# Design review: a nanobody against the helical face of a hemerythrin family protein

The site on this hemerythrin family protein from Comamonadaceae posed a problem of mixed chemistry. Its helices displayed methionine, alanine and aromatic side chains among arginines, an aspartate and other polar groups. A nanobody had to cover the nonpolar surface without leaving those polar groups cut off from both water and hydrogen-bond partners.

All structures and binding effects described here were predicted by computation, and none was measured in an experiment.

Target sequence: MNIEWKDSYLVGDGRIDSQHRHLFKLADLVVNAPDQNEFRLAAMQLYGYMRTHFADEEILMRTSNYPAYHEHQQLHNELLTRFNAISHSFAQGVWNKDEILAFMTTWLLEHIGQEDAKIAAYIRQQSP

Starting nanobody (VHH): QVQLQESGGGLVQAGGSLRLSCAASGNTSDIYNSGWYRQAPGKEREFVASIFLEWFTNYADSVKGRFTISRDNAKNTVYLQMNSLKPEDTAVYYCAVIVAGSGYYGLEYPYWGQGTQVTVSS

The two are predicted to dock like this:
Amino acid sequence: MNIEWKDSYLVGDGRIDSQHRHLFKLADLVVNAPDQNEFRLAAMQLYGYMRTHFADEEILMRTSNYPAYHEHQQLHNELLTRFNAISHSFAQGVWNKDEILAFMTTWLLEHIGQEDAKIAAYIRQQSP
Amino acid sequence: QVQLQESGGGLVQAGGSLRLSCAASGNTSDIYNSGWYRQAPGKEREFVASIFLEWFTNYADSVKGRFTISRDNAKNTVYLQMNSLKPEDTAVYYCAVIVAGSGYYGLEYPYWGQGTQVTVSS
Repeated sequence: MNIEWKDSYLVGDGRIDSQHRHLFKLADLVVNAPDQNEFRLAAMQLYGYMRTHFADEEILMRTSNYPAYHEHQQLHNELLTRFNAISHSFAQGVWNKDEILAFMTTWLLEHIGQEDAKIAAYIRQQSP
Repeated sequence: QVQLQESGGGLVQAGGSLRLSCAASGNTSDIYNSGWYRQAPGKEREFVASIFLEWFTNYADSVKGRFTISRDNAKNTVYLQMNSLKPEDTAVYYCAVIVAGSGYYGLEYPYWGQGTQVTVSS
């Protein structure tokens, strides 16, 4: 029902953790939007911030020579594609808060908690 | 870096129609929100319409039902179809966009066109 930040999601990088906290706040706004107009506003903010977060991570991965850069970038593209498809359905009148919640929950558990943590761990190993 | 050029403005009689275009150039692949604003002489710039991800549209109450915003991704162009025009619609019309990575998240627009004049005669 609610998207809630937990300290267990911390990956140990201040910038990444700050961005993840903000993503959780925006996801919560989307899930709890009371009508289609508020959903549109929240979704627009979330999408823009997702693009910014992904772009920042991709720069970080390139500059640190992260070995799985291309694989991680594909995960970003897949998430954006799924978000676009859900948004298209909502614009066609298919309003389904449960679908958005399921997407946000999956994204937060798999990508933030697992995939982004790998980037932060790799970078810590490169900075003795 | 995005550059915007509006076109399609002009003089039209009340009840008529115009179609405005906003052609984007530069790093256009990062555009995800586009909007139209207008400013009449002596007044503040006001929101007219916006489109998010090609399908979420929003309109000012004063134009709802008369104006339609749309986007053609192949041409990197946003349109504003203006029907049933009224003298009160007379203004300079500006397009604006939000791009990914700009630090703007749908509340403010960092990139604006130079504007196109629309004049509706009674």

Residues are numbered sequentially along each chain, not by an antibody scheme. In the starting model, the binder's CDR1 loop lay against target Tyr47, Gly48 and Arg51. CDR2 set large hydrophobic side chains on a patch that included target Met44, Tyr47 and Phe90, while CDR3 covered the area around target Thr52. Each mutant was made from, and compared with, the working design, meaning the best design up to that point.

## D30S/Y105W

Predicted binding was weaker with D30S/Y105W. Binder Asp30 in CDR1 had formed a salt bridge with target Arg51, and binder Tyr105 in CDR3 had rested on target Gly48, Tyr49 and Thr52. Serine removed the charge, while tryptophan replaced the phenol with a bulkier ring system. Either could have hurt, but the mutant could not be placed reliably on the target, and the starting design stayed.

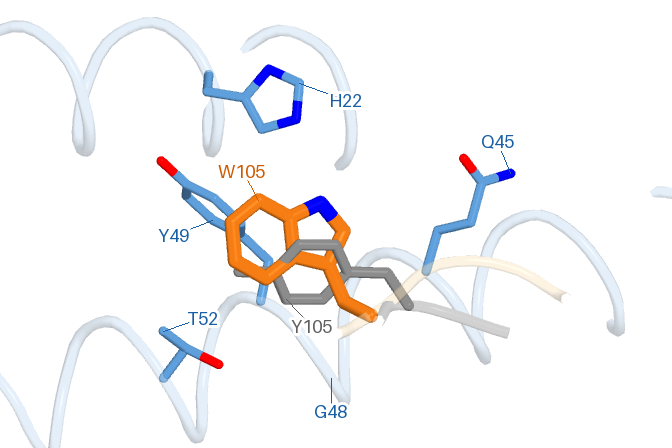
Y105W near target Gly48, Tyr49 and Thr52, with the old side chain in gray, the new one in orange and target residues in blue. The close-ups each come from a single predicted structure, whose polar contacts are dashed; a bond that most other predictions lack is treated as absent in the text.

## F56V/P110A

Predicted binding was stronger with F56V/P110A. In CDR2, binder Phe56 had touched target Phe39, Arg40, Ser87, Phe90 and Ala91, and the smaller valine kept Arg40, Ser87 and Phe90. Binder position 110 in CDR3 made no lasting contact as either proline or alanine. Elsewhere, binder Phe52 reached target Phe83 and binder Leu107 settled on target Met44 and Gln45, while binder Tyr105 left target Gly48 and Tyr49.

Less bulk in CDR2 or a freer CDR3 backbone may have let the loops reseat, though neither swap was tested alone. Both entered the working design.

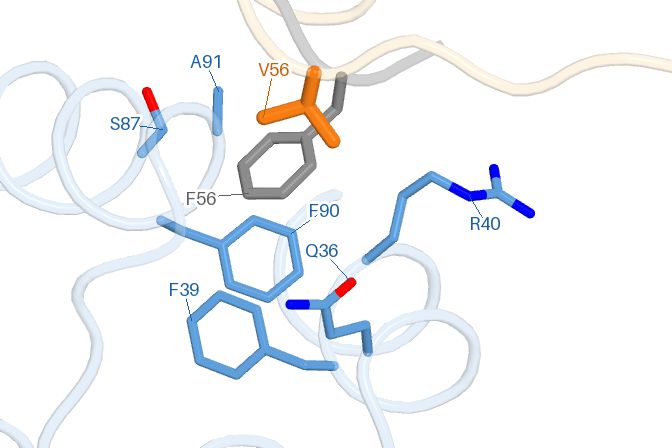
F56V among target Phe39, Arg40, Ser87, Phe90 and Ala91.

## S102T/L107A

The CDR3 pair S102T/L107A brought a large predicted loss. Binder Ser102 had no stable partner at this stage, whereas binder Leu107 had covered target Met44 and Gln45. Shortening the leucine therefore looked the likelier cause, although no dependable model of the complex emerged to confirm it. Neither swap was kept.

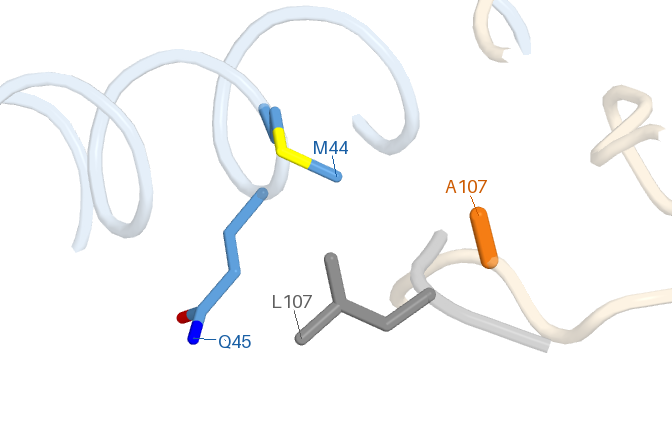
L107A beside target Met44 and Gln45.

## L107A

With L107A alone, predicted affinity decreased sharply. Alanine no longer reached target Met44 or Gln45, and binder Tyr105 also lost its contact with that glutamine. This swap was thus enough to cause a large loss without S102T. Leucine's branched hydrocarbon probably shielded the flexible, nonpolar methionine in a way that a methyl group could not, and it remained in the working design.

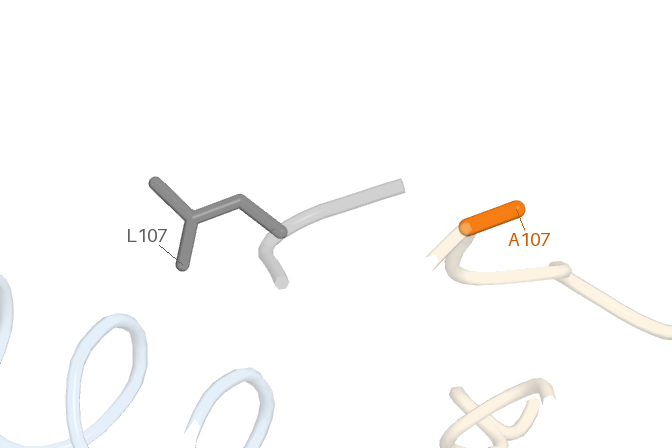
L107A, with the old binder laid onto the new pose and no target residue close enough to draw.

## Y32N/A100F

Y32N/A100F was expected to hurt binding badly. Binder Tyr32 in CDR1 had lain over target Tyr47 and Gly48, where glycine's lack of a side chain lets a ring approach the helix. Binder Ala100 in CDR3 had sat against target Arg51. The mutant gave no trustworthy pose, so lost ring contact at one position and crowding at the other were both plausible. The pair was dropped.

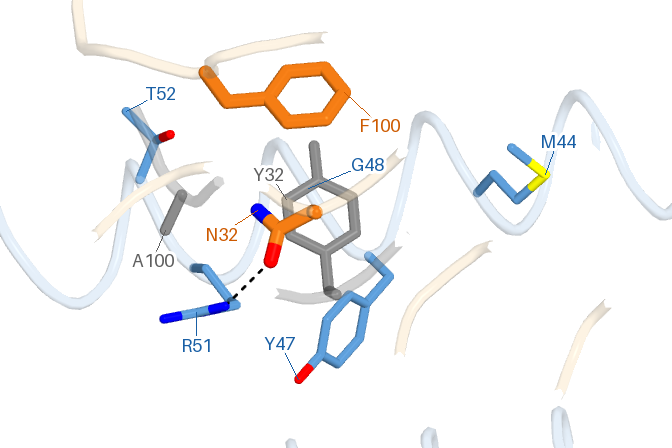
Y32N and A100F near target Tyr47, Gly48 and Arg51.

## Y104F

Y104F made predicted binding much weaker. Binder Tyr104 in CDR3 had only grazed target His22, yet removing its hydroxyl left the nanobody without a well-defined position on the target. The contacts did not explain so large an effect. Tyrosine was retained.

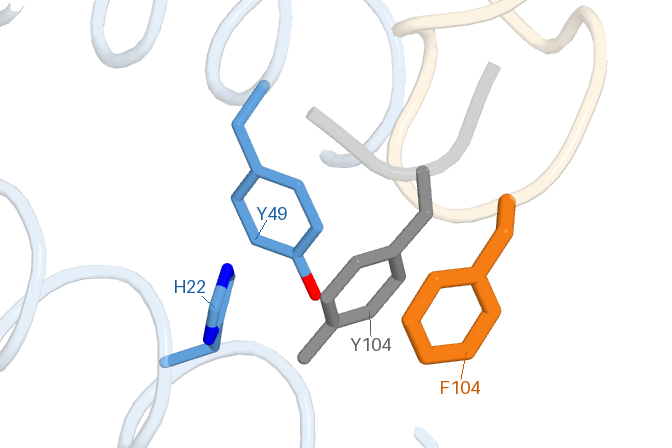
Y104F with target His22 and Tyr49.

## G101K/Y104I

A large predicted loss followed G101K/Y104I. Both CDR3 residues had made only marginal contact, binder Gly101 with target Thr52 and binder Tyr104 with target His22. Glycine permits backbone shapes that lysine disfavors, and isoleucine branches close to the backbone, so the loop's conformation may have suffered. The modelled complex was too uncertain to show this, and the working design was unchanged.

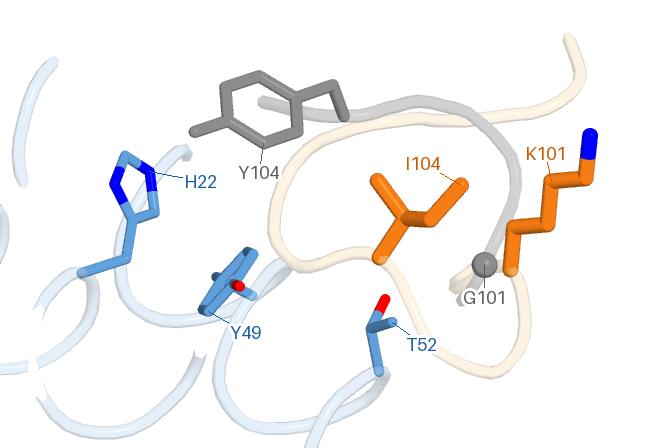
G101K and Y104I laid onto the earlier design's pose, near target His22, Tyr49 and Thr52.

## Y104H/Y105S

Predicted affinity fell steeply with Y104H/Y105S. In the working design, binder Tyr104 brushed target His22, and binder Tyr105 leaned on target His22 and Gln45. The swaps shrank both side chains and made this stretch of CDR3 more polar, perhaps leaving too little surface to lay against the helices. No reliable binding arrangement was found, and both tyrosines stayed.

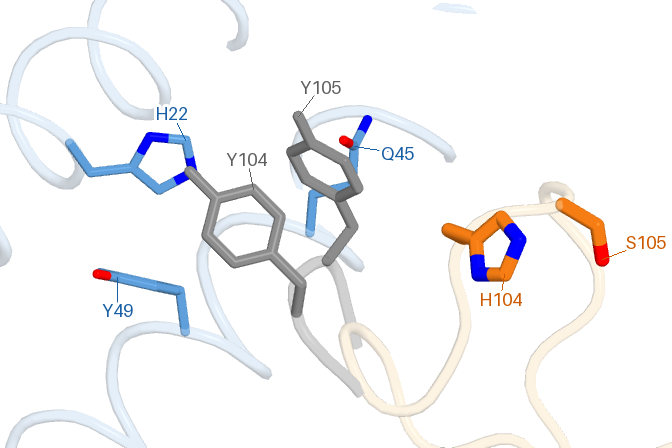
Y104H and Y105S laid onto the earlier design's pose, near target His22, Gln45 and Tyr49.

## N33V

N33V produced a large predicted gain. Binder residue 33 in CDR1 touched target Met44 both before and after the swap. An asparagine amide pays a price for leaving water and gets little back from methionine, so nonpolar valine was probably the better match.

The effects extended to CDR3. Binder Ser102 gained a hydrogen bond to target Asp56, and binder Tyr104 gained a backbone hydrogen bond to target Thr52. Binder Tyr105 left target Gln45 and regained target Tyr49. A better fit at the methionine may have helped the neighboring loop settle. N33V joined F56V/P110A in the working design.

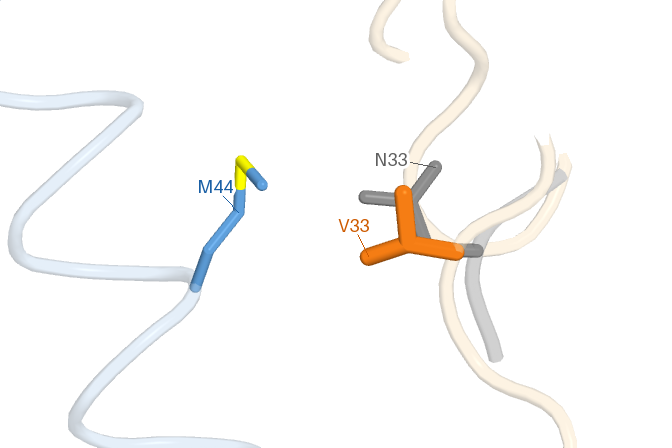
N33V beside target Met44.

## L107Q

Predicted affinity decreased with L107Q. The binder's new glutamine still touched target Gln45 but gave up the contact that leucine had made with target Met44. Together with L107A, this suggested that the position needed both reach and nonpolar character, and that glutamine supplied only the reach. Leucine was kept.

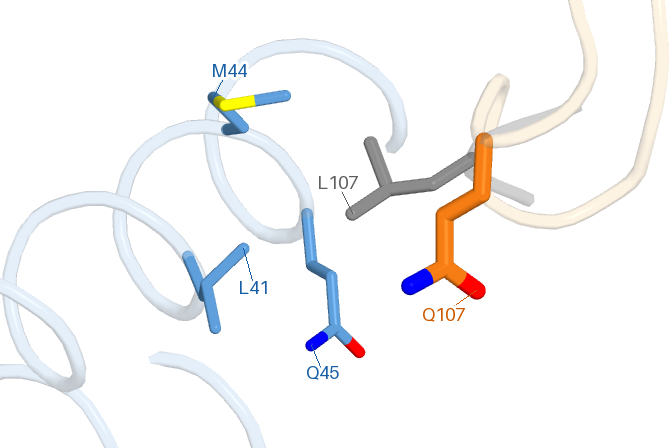
L107Q near target Leu41, Met44 and Gln45.

## F52L/G101F

Predicted binding was far weaker for F52L/G101F. Binder Phe52 in CDR2 had nestled among target Ala43, Met44, Tyr47 and Phe83, and binder Gly101 now made a backbone hydrogen bond to target Thr52. Leucine may have filled the hydrophobic patch less well, or a ring in place of glycine may have displaced CDR3. The mutant had no credible pose to distinguish these causes and was set aside.

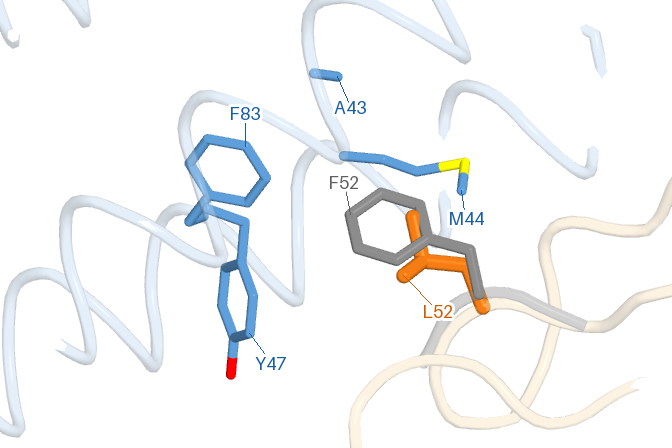
F52L laid onto the earlier design's pose, among target Ala43, Met44, Tyr47 and Phe83.

## D30R/S102A

D30R/S102A was expected to hurt greatly. Binder Asp30 by now made only faint contact with target Arg51, but arginine would have brought like charges together. Alanine removed the hydroxyl of binder Ser102, the likely donor in its hydrogen bond to target Asp56. Both explanations remained inferences, since the complex could not be modelled with confidence. Neither swap was carried forward.

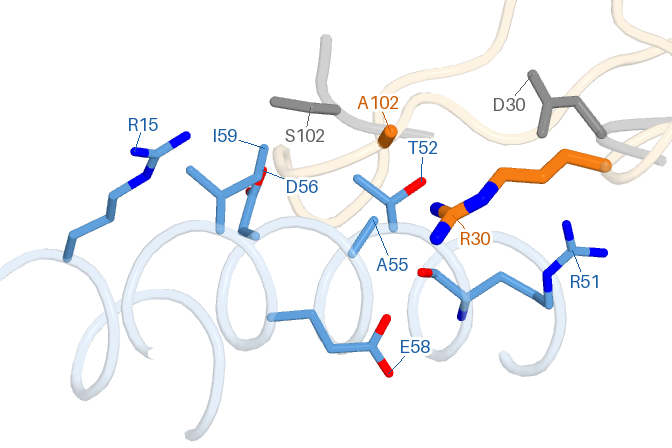
D30R and S102A laid onto the earlier design's pose, near target Arg51, Thr52 and Asp56.

## F52Y/L107I

F52Y/L107I led to a large predicted loss. Both binder residues had bordered target Met44. Tyrosine added a hydroxyl to a ring in largely nonpolar surroundings, and isoleucine moved a branch toward the backbone. No convincing pose resulted, which hinted that at least one position was sensitive to fine details of shape or polarity. The working design stood.

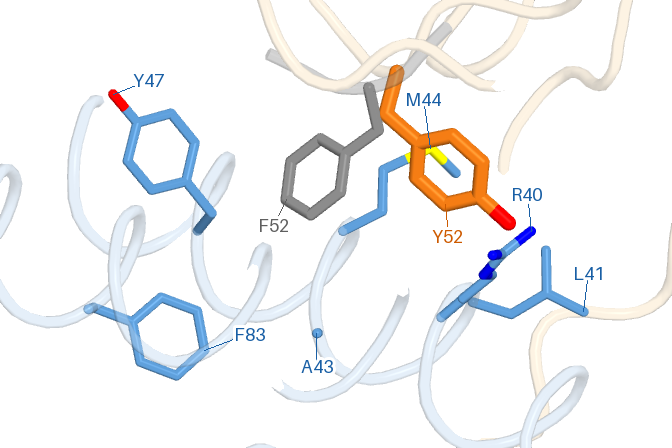
F52Y among target Ala43, Met44, Tyr47 and Phe83.

## S29G/F52I

With S29G/F52I, predicted affinity dropped sharply. Binder Ser29 had made a backbone hydrogen bond to target Arg51. Glycine could in principle keep such a bond but may have loosened CDR1. Isoleucine, in turn, lacked the flat ring that binder Phe52 had presented to target Met44, Tyr47 and Phe83. The mutant's placement was unresolved, neither swap could be singled out, and both were discarded.

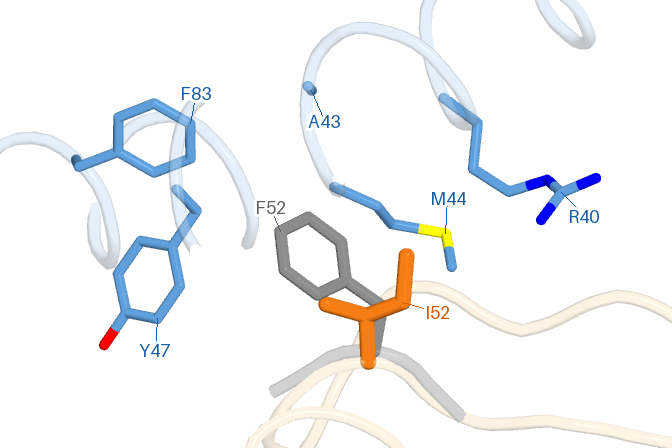
F52I laid onto the earlier design's pose, near target Ala43, Met44, Tyr47 and Phe83.

## S102G/L107G

Predicted binding became much weaker with S102G/L107G. Neither glycine held a contact, so the binder lost the Ser102 hydrogen bond to target Asp56 and the Leu107 cover over target Met44 and Gln45. Binder Tyr105 also lost its own hydrogen bond to that aspartate. Besides removing side chains, the glycines may have made CDR3 too flexible. They were not adopted.

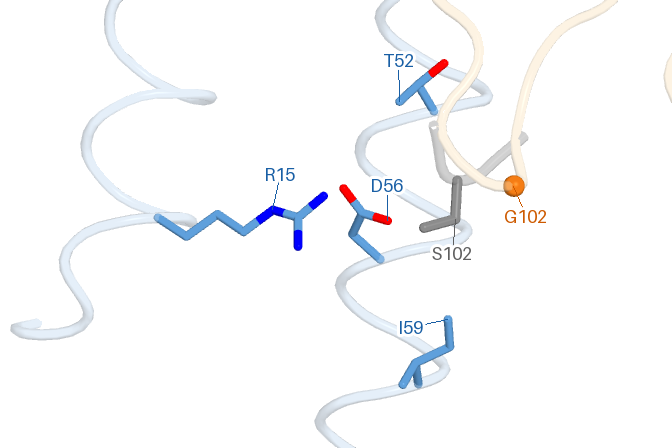
S102G near target Arg15, Thr52, Asp56 and Ile59.

## Y104W/Y105E

Y104W/Y105E caused a large decrease in predicted affinity. Binder Trp104 rested on target Tyr49, in place of the backbone hydrogen bond that tyrosine had made to target Thr52. Binder Glu105 found no stable partner, whereas Tyr105 had touched target Tyr49 and Thr52 and hydrogen-bonded to target Asp56. The bond from binder Ser102 to that aspartate disappeared too. Repulsion between the carboxylates may have contributed, though the swaps were not separated. The mutant was not kept.

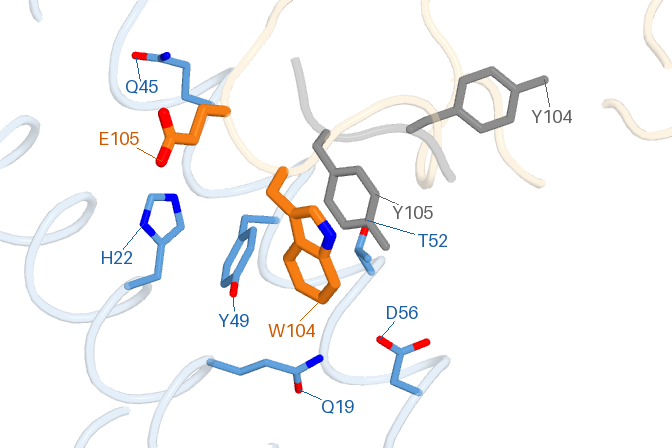
Y104W and Y105E near target Tyr49, Thr52 and Asp56, with the old binder laid onto the new pose.

## The final design: N33V/F56V/P110A

The best design overall carried N33V/F56V/P110A. Its predicted binding was much stronger than that of the starting nanobody, and its interface was modelled with confidence.

Final sequence: QVQLQESGGGLVQAGGSLRLSCAASGNTSDIYVSGWYRQAPGKEREFVASIFLEWVTNYADSVKGRFTISRDNAKNTVYLQMNSLKPEDTAVYYCAVIVAGSGYYGLEYAYWGQGTQVTVSS

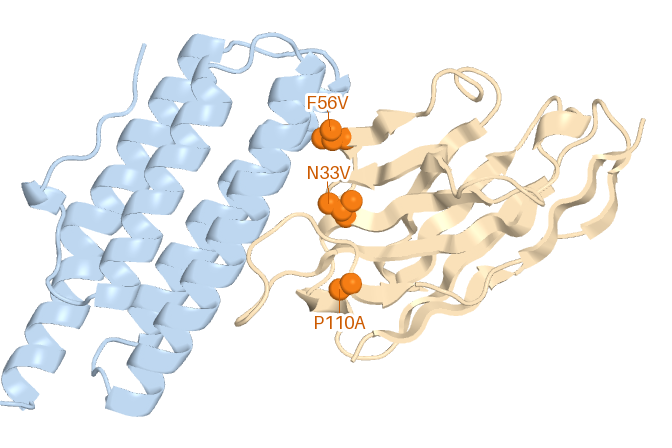
The whole final complex, with the target in pale blue, the binder in pale orange and the side chains changed by N33V/F56V/P110A as orange spheres.

## What this target wanted from a binder

The predictions favored nonpolar cover around target Met44, supplied by binder Val33, Phe52 and Leu107. Single swaps supported valine over asparagine at 33, and leucine over alanine or glutamine at 107. Every replacement of Phe52 came with a large predicted loss, though always alongside another swap. Nearby, the final binder kept the Tyr32 ring on target Tyr47 and Gly48, and a compact Val56, introduced with Ala110, sufficed against target Arg40, Ser87 and Phe90.

On the polar side, the models favored neutral hydrogen-bond partners. Binder Ser102 and Tyr105 bonded to target Asp56, while backbone hydrogen bonds linked binder Gly101 and Tyr104 to target Thr52 and binder Ser29 to target Arg51. Tyrosine was preferred at binder position 104, where even phenylalanine fared poorly.

The predictions argued most directly against shortening binder Leu107, making it polar or removing the Tyr104 hydroxyl. On the less certain evidence of paired swaps, they also disfavored bulk at binder positions 100 and 101, loss of the rings at 32, 52 and 105, a positive charge facing target Arg51 and a negative charge facing target Asp56.